Designing a minibinder against a DUF2147 domain protein

A methionine sits in a loop between two strands of the target, a DUF2147 domain-containing protein from the Sinorhizobium/Ensifer group. With nearby leucine and valine side chains it forms a hydrophobic patch bordered by polar residues. The structures and binding changes described here all come from computation, and none has been observed in an experiment.

Target sequence: MKIVIRRMMMATAVMLLTTGAAHADPIEGDFRTPKTGATAKVAACGASFCMTYTSGAFNGKQFAAFASTGNGKYSGKLIDFTNGGKEYTGKAEIAGSDIKVSGCVMGGLVCKDEIFKRL

Starting binder, 64 residues: SLAEARRAVAAFPPDRRRKFFRIFRRIVERRGRERAAADYIRLARFVLRRPEEFEELAREWVPD

Folding the sequences together gives this model.
């Protein structure tokens, strides 16, 4: 006569696994630095983003450590190994797929810019 | 003050004064006119305190 089918509501618990994969900040990646032509890697290093040469005369040397300041901007320390390791106030800004890296003196008043091209 | 900074700049040697204004123009182009008075004072103060460092930076950053 009549088939009474009780609907079984199965609450499927979707386990939200937030994978511990590396944080992908827009500044991270591999770049070519135009001043020397050397390549560099930008990667998270604790609460900062560290920039390390991956080719050229200073291969393996970290030359910057920047913290995010919001709105695609970053600041920290920058080292120029071609000028005796002189330290500058470093700044970076997302520029499409590239990043604009600046070395500044006088507390950021006078700056030189370099566009790191993403590889 | 800006008035004090302008008097100091007027007393710079002519070549240093020329370099000062070339660098100052680049500062304004980058940072904007709304900061210009404060930046003028900052740059003038730097030149007065560290003139040799200023000359070195001027050669590197604003080549003629």
């Amino acid at each position: 006569m009549k088939i009474v089918i009780r609907r079984m509501m199965m609450a499927t618990a979707v386990m939200l696994l937030t994978t511990g994969a590396a944080h992908a900040d827009p500044i991270e990646g591999d770049f070519r630095t135009p001043k020397t032509g050397a390549t560099a890697k930008v990667a998270a290093c604790g609460a900062s983003f560290c920039m390390t040469y991956t080719s050229g005369a200073f291969n393996g040397k970290q030359f910057a450590a920047f913290a995010s300041t919001g709105n695609g901007k970053y600041s920290g320390k920058l080292i120029d190994f071609t000028n005796g390791g002189k330290e500058y106030t470093g700044k970076a800004e997302i520029a499409g797929s590239d990043i604009k890296v600046s070395g500044c003196v006088m507390g950021g008043l006078v700056c030189k810019d370099e566009i790191f091209k993403r590889l | 003050s800006l008035a004090e900074a302008r008097r100091a700049v007027a007393a710079f040697p002519p070549d240093r004064r020329r370099k000062f204004f070339r660098i100052f123009r680049r500062i304004v182009e980058r940072r904007g006119r709304e900061r210009a008075a404060a930046d003028y004072i900052r740059l003038a103060r730097f030149v007065l305190r560290r003139p040799e460092e200023f000359e070195e930076l001027a050669r590197e950053w604003v080549p003629d």

The binder meets the patch with three helices. From helix 2, Ile27 lies against the target's Leu109 and Val110, while Arg30 reaches Ser102, Cys111 and Asp113. From helix 3, Leu43 and Phe46 touch the loop methionine, Met106. From helix 4, Trp61 covers a broad stretch of the target's strands. Each trial is compared with the template, the best design up to that point, which is initially this starting binder.

Trial 1 puts isoleucine in place of Arg42 in helix 3, and predicted binding is essentially unchanged. Both side chains rest on the target's Leu109, suggesting that arginine's hydrocarbon stem serves here and its charge is dispensable. The binder shifts position: its Glu56 gains a hydrogen bond to the target's Asn83, and its Leu57 trades Val105 for Val110. The template stays.

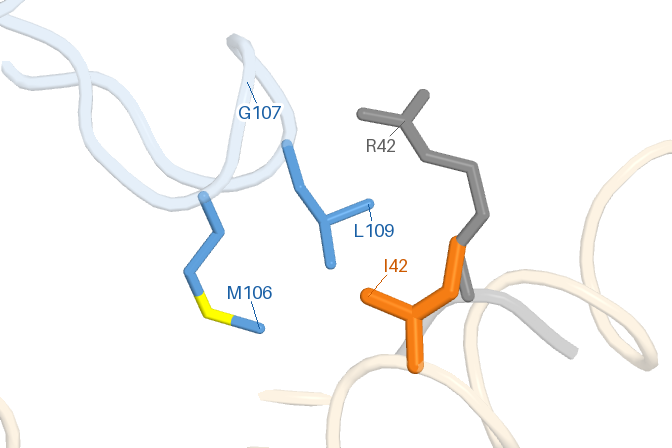
Isoleucine in place of Arg42 near target Met106, Gly107 and Leu109, with the old side chain gray, the new one orange and target residues blue. In every panel, a dashed line is a polar contact in that particular model; some don't hold up in repeat predictions, and the text doesn't count them.

Trial 2, with phenylalanine in place of Glu60 in helix 4, scores level with the template. Glu60 makes a backbone hydrogen bond with the target's Lys112, whereas the ring leans on Asn83. Either the two contacts are worth about the same or neither matters much, and the glutamate is retained.

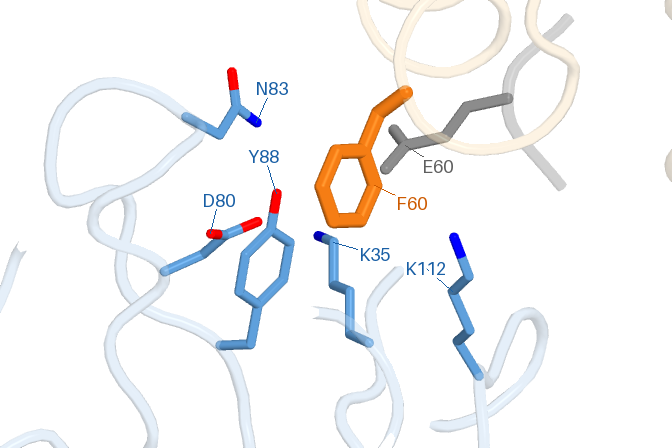
Phenylalanine in place of Glu60, with target Lys35, Asp80, Asn83, Tyr88 and Lys112.

Trial 3 combines leucine in place of Ile27, asparagine in place of Asp39, glutamine in place of Arg42 and methionine in place of Glu60. The set is predicted to weaken binding and is dropped. The first three of these original residues all touch the target's Leu109, so much of that leucine's surroundings changes at once. The variant cannot be placed reliably on the target, which leaves its new contacts unknown.

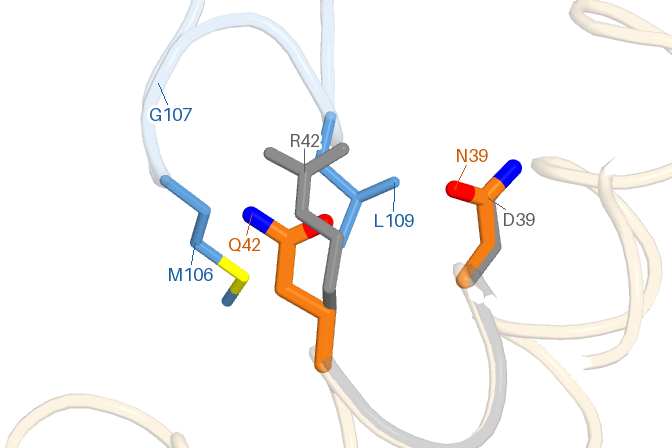
Glutamine in place of Arg42 and asparagine in place of Asp39, laid onto the earlier design's pose beside target Met106, Gly107 and Leu109.

Trial 4 has phenylalanine in place of Ile27, tyrosine in place of Arg30, glutamate in place of Leu57 and aspartate in place of Trp61. The calculation disfavors it, and the template stands. No dependable binding arrangement emerges. In the template, Leu57 touches the target's Val105 and Met106, and Trp61 spans Tyr88, Val105, Val110, Cys111 and Lys112. A small acid is an unlikely substitute for so broad a ring, although any of the four mutations could contribute.

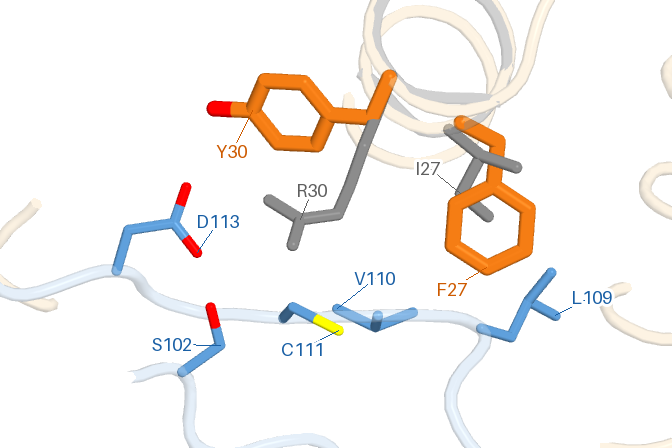
Tyrosine in place of Arg30 and phenylalanine in place of Ile27, laid onto the earlier design's pose with target Ser102, Leu109, Val110, Cys111 and Asp113.

In trial 5, leucine in place of Arg30 is expected to reduce affinity and is not kept. The arginine hydrogen-bonds to the target's Ser102, lies against Cys111 and forms a salt bridge with Asp113. Leucine can supply neither polar interaction, and the variant's position on the target becomes uncertain. This polar border probably suits a long side chain that donates hydrogen bonds.

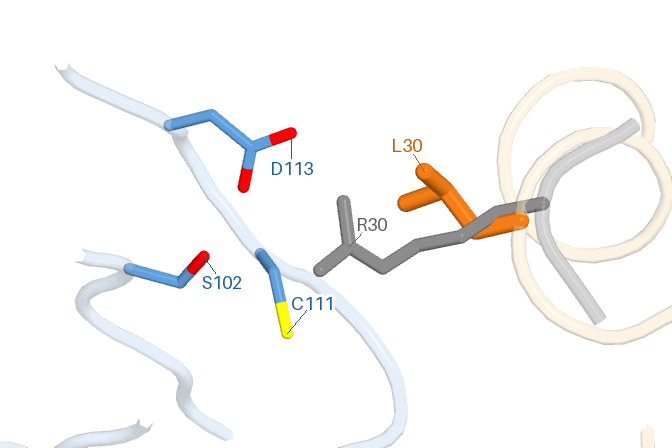
Leucine in place of Arg30, laid onto the earlier design's pose near target Ser102, Cys111 and Asp113.

Trial 6 brings tyrosine in place of Ile23, tyrosine in place of Arg30, glutamate in place of Leu43 and valine in place of Trp61. It scores far below the template and is discarded. Ile23 only grazes the target's Val110, but the other mutations remove the arginine, put a charge where leucine meets Met106 and shrink the broadest contact residue. With no trustworthy model of the complex, the loss cannot be divided among them.

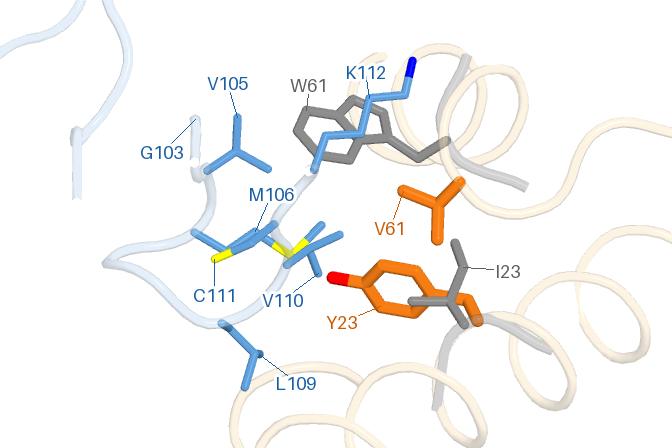
Valine in place of Trp61 and tyrosine in place of Ile23, laid onto the earlier design's pose with target Gly103, Val105, Met106 and Leu109 through Lys112.

Trial 7 uses phenylalanine in place of Ile27, methionine in place of Arg30, tryptophan in place of Arg42 and valine in place of Leu57. These mutations are predicted to impair binding and are set aside. The variant's placement is again unreliable. Two larger rings may crowd the target's Leu109, and methionine cannot reproduce the salt bridge to Asp113. Making an interface more hydrophobic does not ensure a better fit.

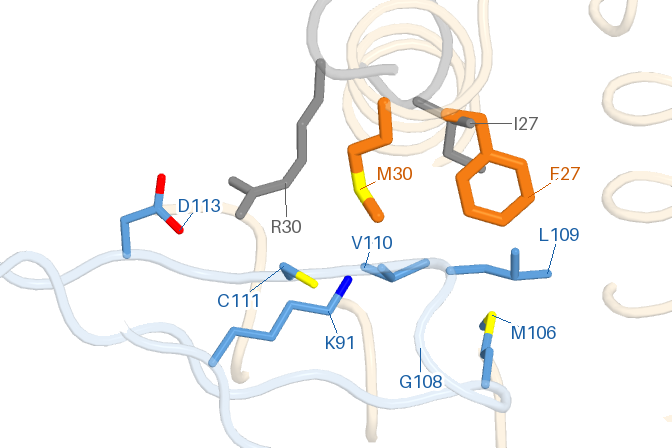
Methionine in place of Arg30 and phenylalanine in place of Ile27, with target Lys91, Met106, Gly108 through Cys111 and Asp113.

Trial 8 introduces tryptophan in place of Arg30, tyrosine in place of Asp39, tryptophan in place of Leu43 and lysine in place of Leu57. It scores below the template, which is retained. Bulky rings now occupy positions that faced the target's Cys111, Leu109 and Met106, but their contacts cannot be established. Losing Arg30 could be explanation enough, as trial 5 suggests.

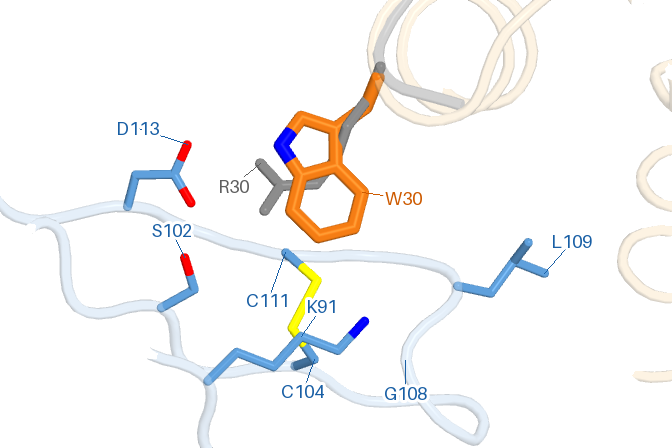
Tryptophan in place of Arg30, laid onto the earlier design's pose among target Lys91, Ser102, Cys104, Gly108, Leu109, Cys111 and Asp113.

Trial 9 puts phenylalanine in place of Val62, in the loop after helix 4, and is predicted to strengthen binding. The valine has no consistent contact with the target, but the longer ring reaches Val110. The neighboring Trp61 also picks up the target's Cys104. The gain plausibly comes from covering more of the hydrophobic patch, and this variant becomes the template.

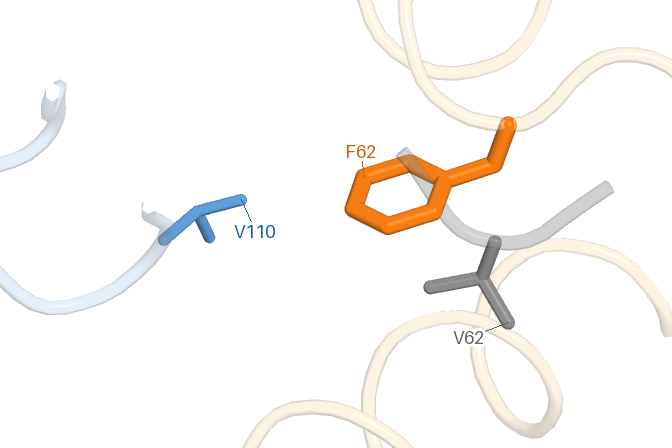
Phenylalanine in place of Val62, beside target Val110.

Trial 10 tests phenylalanine in place of Ile27 alone, which is expected to reduce affinity sharply. Isoleucine fits against the target's Leu109 and Val110, whereas the phenylalanine variant finds no convincing position. The space probably demands a particular shape that a rigid ring cannot match, and this mutation may also have contributed in trials 4 and 7. Ile27 stays.

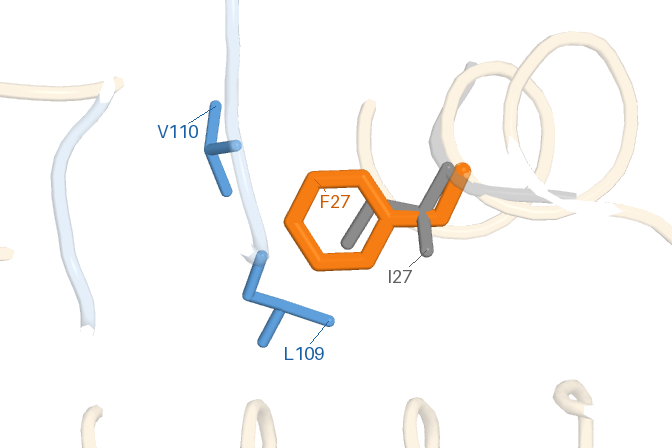
Phenylalanine in place of Ile27, laid onto the earlier design's pose against target Leu109 and Val110.

In trial 11, glutamine in place of Arg42 leaves expected affinity about the same. In the current template, the arginine touches the target's Leu109 and hydrogen-bonds to the backbone of Met106. Glutamine does both without a charge, which probably explains the tie. The template is unchanged.

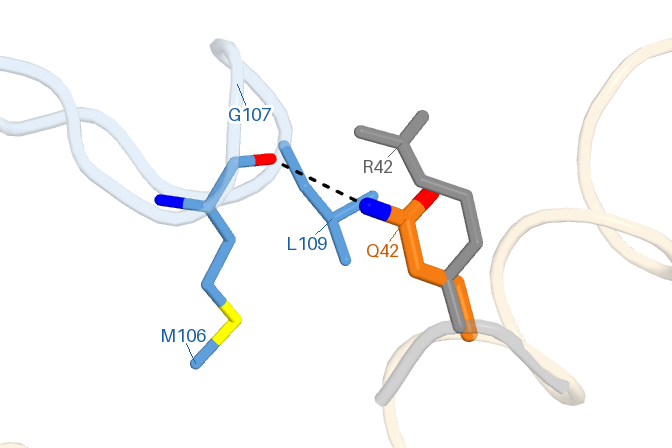
Glutamine in place of Arg42, with target Met106, Gly107 and Leu109.

Trial 12, with tryptophan in place of Arg42, is neither favored nor disfavored by the calculation. The hydrogen bond disappears, and the ring spreads across the target's Met106, Gly107 and Leu109. The binder's Ile23, Phe54 and Leu57 gain contact with Met106 as Leu43 loses it. Arginine remains, but position 42 appears permissive: isoleucine, glutamine and tryptophan all keep the Leu109 contact at no evident cost.

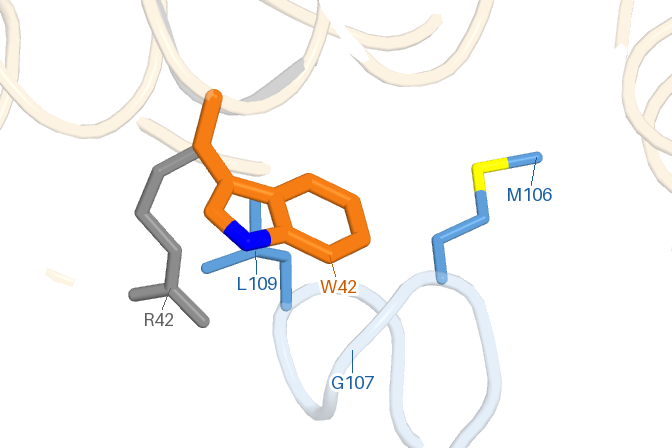
Tryptophan in place of Arg42, with the old binder laid onto the new pose near target Met106, Gly107 and Leu109.

Trial 13 combines leucine in place of Arg6, aspartate in place of Leu57, phenylalanine in place of Ala58 and phenylalanine in place of Trp61. Together they are predicted to improve binding, and all four enter the template. Asp57 forms a salt bridge with the target's Lys86, keeps the Val105 contact and exchanges Val110 for Met106. Phe61 covers the same residues as the tryptophan except Cys104. Phe58 only brushes Met106, and position 6, in helix 1, has no lasting target contact before or after.

Elsewhere, the binder's Ile23 and Phe54 meet Met106, and Arg42 moves its hydrogen bond to the backbone of Gly107. Glu60 loses a hydrogen bond to the target's Asn83, and Phe62 leaves Val110. The salt bridge and the fuller enclosure of Met106 are plausible sources of the gain, but no single mutation can be credited.

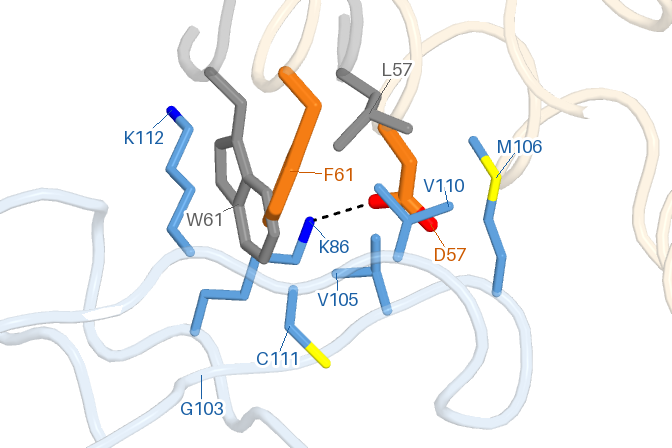
Phenylalanine in place of Trp61 and aspartate in place of Leu57, with target Lys86, Gly103, Val105, Met106 and Val110 through Lys112.

In trial 14, glutamate in place of Phe61 is predicted to weaken binding greatly. The ring lies across the target's Tyr88, Val105, Val110, Cys111 and Lys112, while glutamate makes only a glancing contact with Val110. New contacts from the binder's Phe46 to Gly107 and from Asp57 to the Met106 backbone do not compensate. This surface seems to need broad nonpolar cover, and Phe61 is kept.

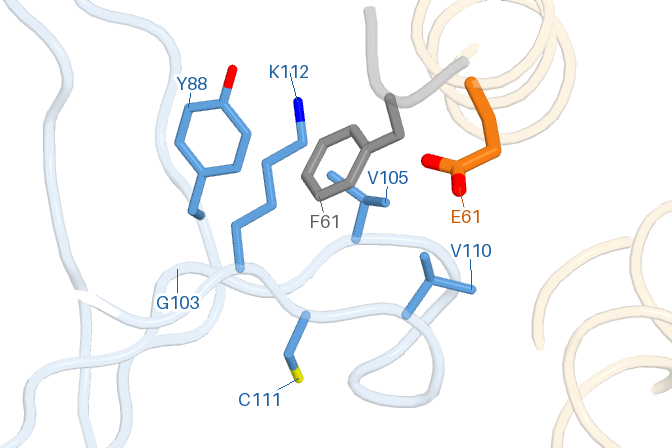
Glutamate in place of Phe61, with target Tyr88, Gly103, Val105 and Val110 through Lys112.

Trial 15 has methionine in place of Asp39 in helix 3 and scores about even with the template. Either residue touches the target's Leu109. The binder's Arg31 gains hydrogen bonds to the backbone of Gly108 and Leu109, yet the contacts do not reveal why these bring no advantage. Asp39 is retained.

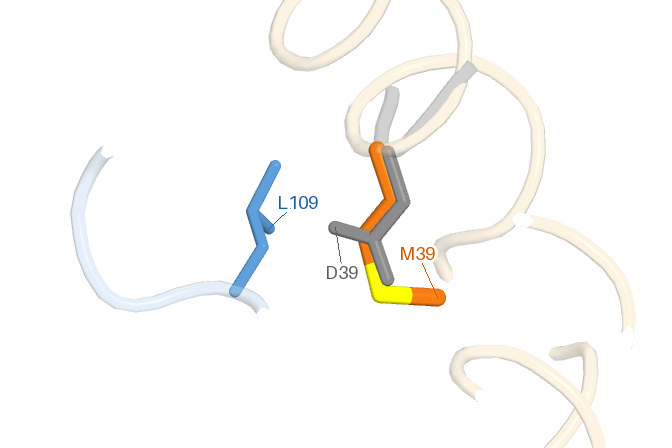
Methionine in place of Asp39, beside target Leu109.

In trial 16, valine in place of Ile23 in helix 2 is expected to enhance affinity. Although one carbon smaller, valine keeps the contact with the target's Met106, and the binder's Phe62 returns to Val110. Trimming the side chain may let the surrounding residues settle more closely. The valine is carried into the template.

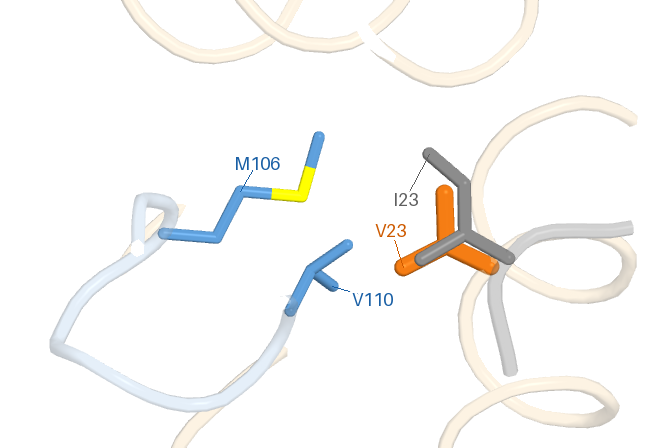
Valine in place of Ile23, with target Met106 and Val110.

Trial 17 puts leucine in place of Ile27, isoleucine in place of Arg42, leucine in place of Phe46 and glutamate in place of Asp57. The calculation strongly disfavors the combination, and it is dropped. Three of the mutations look conservative, yet they alter the shapes presented to the target's Leu109, Val110 and Met106 and lengthen the acid paired with Lys86. Isoleucine at position 42 was tolerated on the starting binder, so suspicion falls on the others, but no reliable complex is available to confirm it.

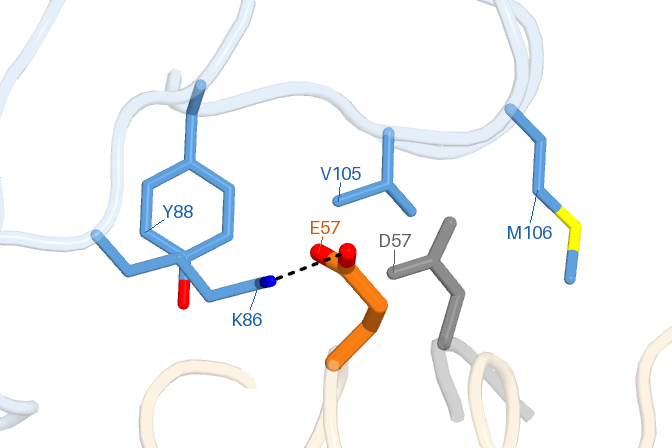
Glutamate in place of Asp57, with target Lys86, Tyr88, Val105 and Met106.

Trial 18 brings histidine in place of Asp39, phenylalanine in place of Arg42, methionine in place of Asp57 and tyrosine in place of Phe61. It is predicted to impair binding severely and is not adopted. His39 and Phe42 still touch the target's Leu109, and Phe42 trades the Gly107 hydrogen bond for contact with Met106. Tyr61 preserves the ring's contacts and adds a hydrogen bond to the backbone of Gly103. Met57 keeps Met106 but gives up Val105 and the Lys86 salt bridge.

The binder's Val23 and Phe54 also part from Met106, and Leu43 from Leu109. These losses may outweigh the gains, which include contacts from Arg30 to the target's Cys111 and Asp113 and from Arg31 to Gly108. The four mutations cannot be judged separately.

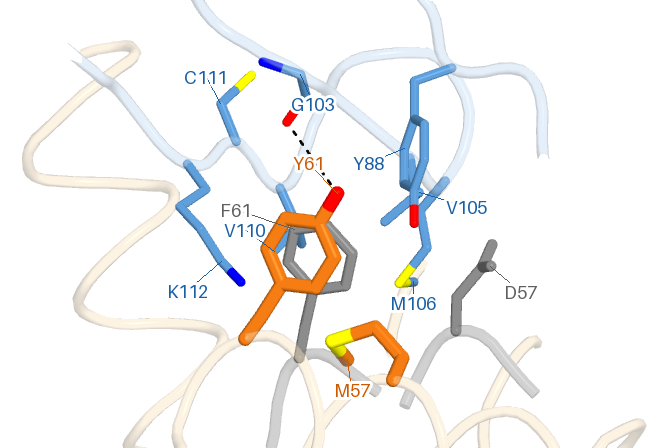
Tyrosine in place of Phe61 and methionine in place of Asp57, with target Tyr88, Gly103, Val105, Met106 and Val110 through Lys112.

The best design overall is the template from trial 16, carrying Leu6, Val23, Asp57, Phe58, Phe61 and Phe62. It scores far above the starting binder, and its interface is modelled with confidence.

Final binder: SLAEALRAVAAFPPDRRRKFFRVFRRIVERRGRERAAADYIRLARFVLRRPEEFEEDFREFFPD

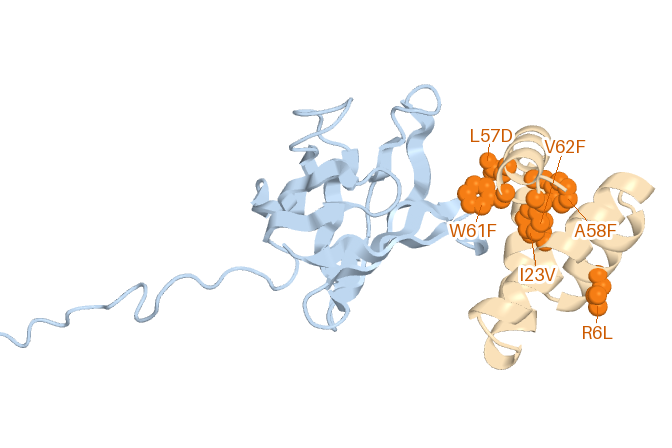
The final complex, with the target pale blue, the binder pale orange and side chains that differ from the start as orange spheres.

Against this target, the predictions favor a closely fitted hydrophobic center. The binder's Val23, Leu43, Phe46 and Phe54 surround the target's Met106, with valine preferred to isoleucine at position 23. Isoleucine at 27 fits Leu109 and Val110, phenylalanine or tryptophan at 61 covers the strands from Tyr88 to Lys112, and phenylalanine at 62 adds cover for Val110.

At the border, the predictions favor arginine at 30, which in the final model hydrogen-bonds to the backbone of the target's Cys111. Aspartate at 57 pairs with Lys86, although its benefit is seen only in combination. Glu60 also reaches Lys86 and Tyr88, but positions 39, 42 and 60 each accept very different side chains with little predicted effect. The mutations to avoid are phenylalanine at 27, an acid at 61 and a nonpolar replacement for Arg30, and even conservative changes call for caution when several are made together around Met106 and Leu109.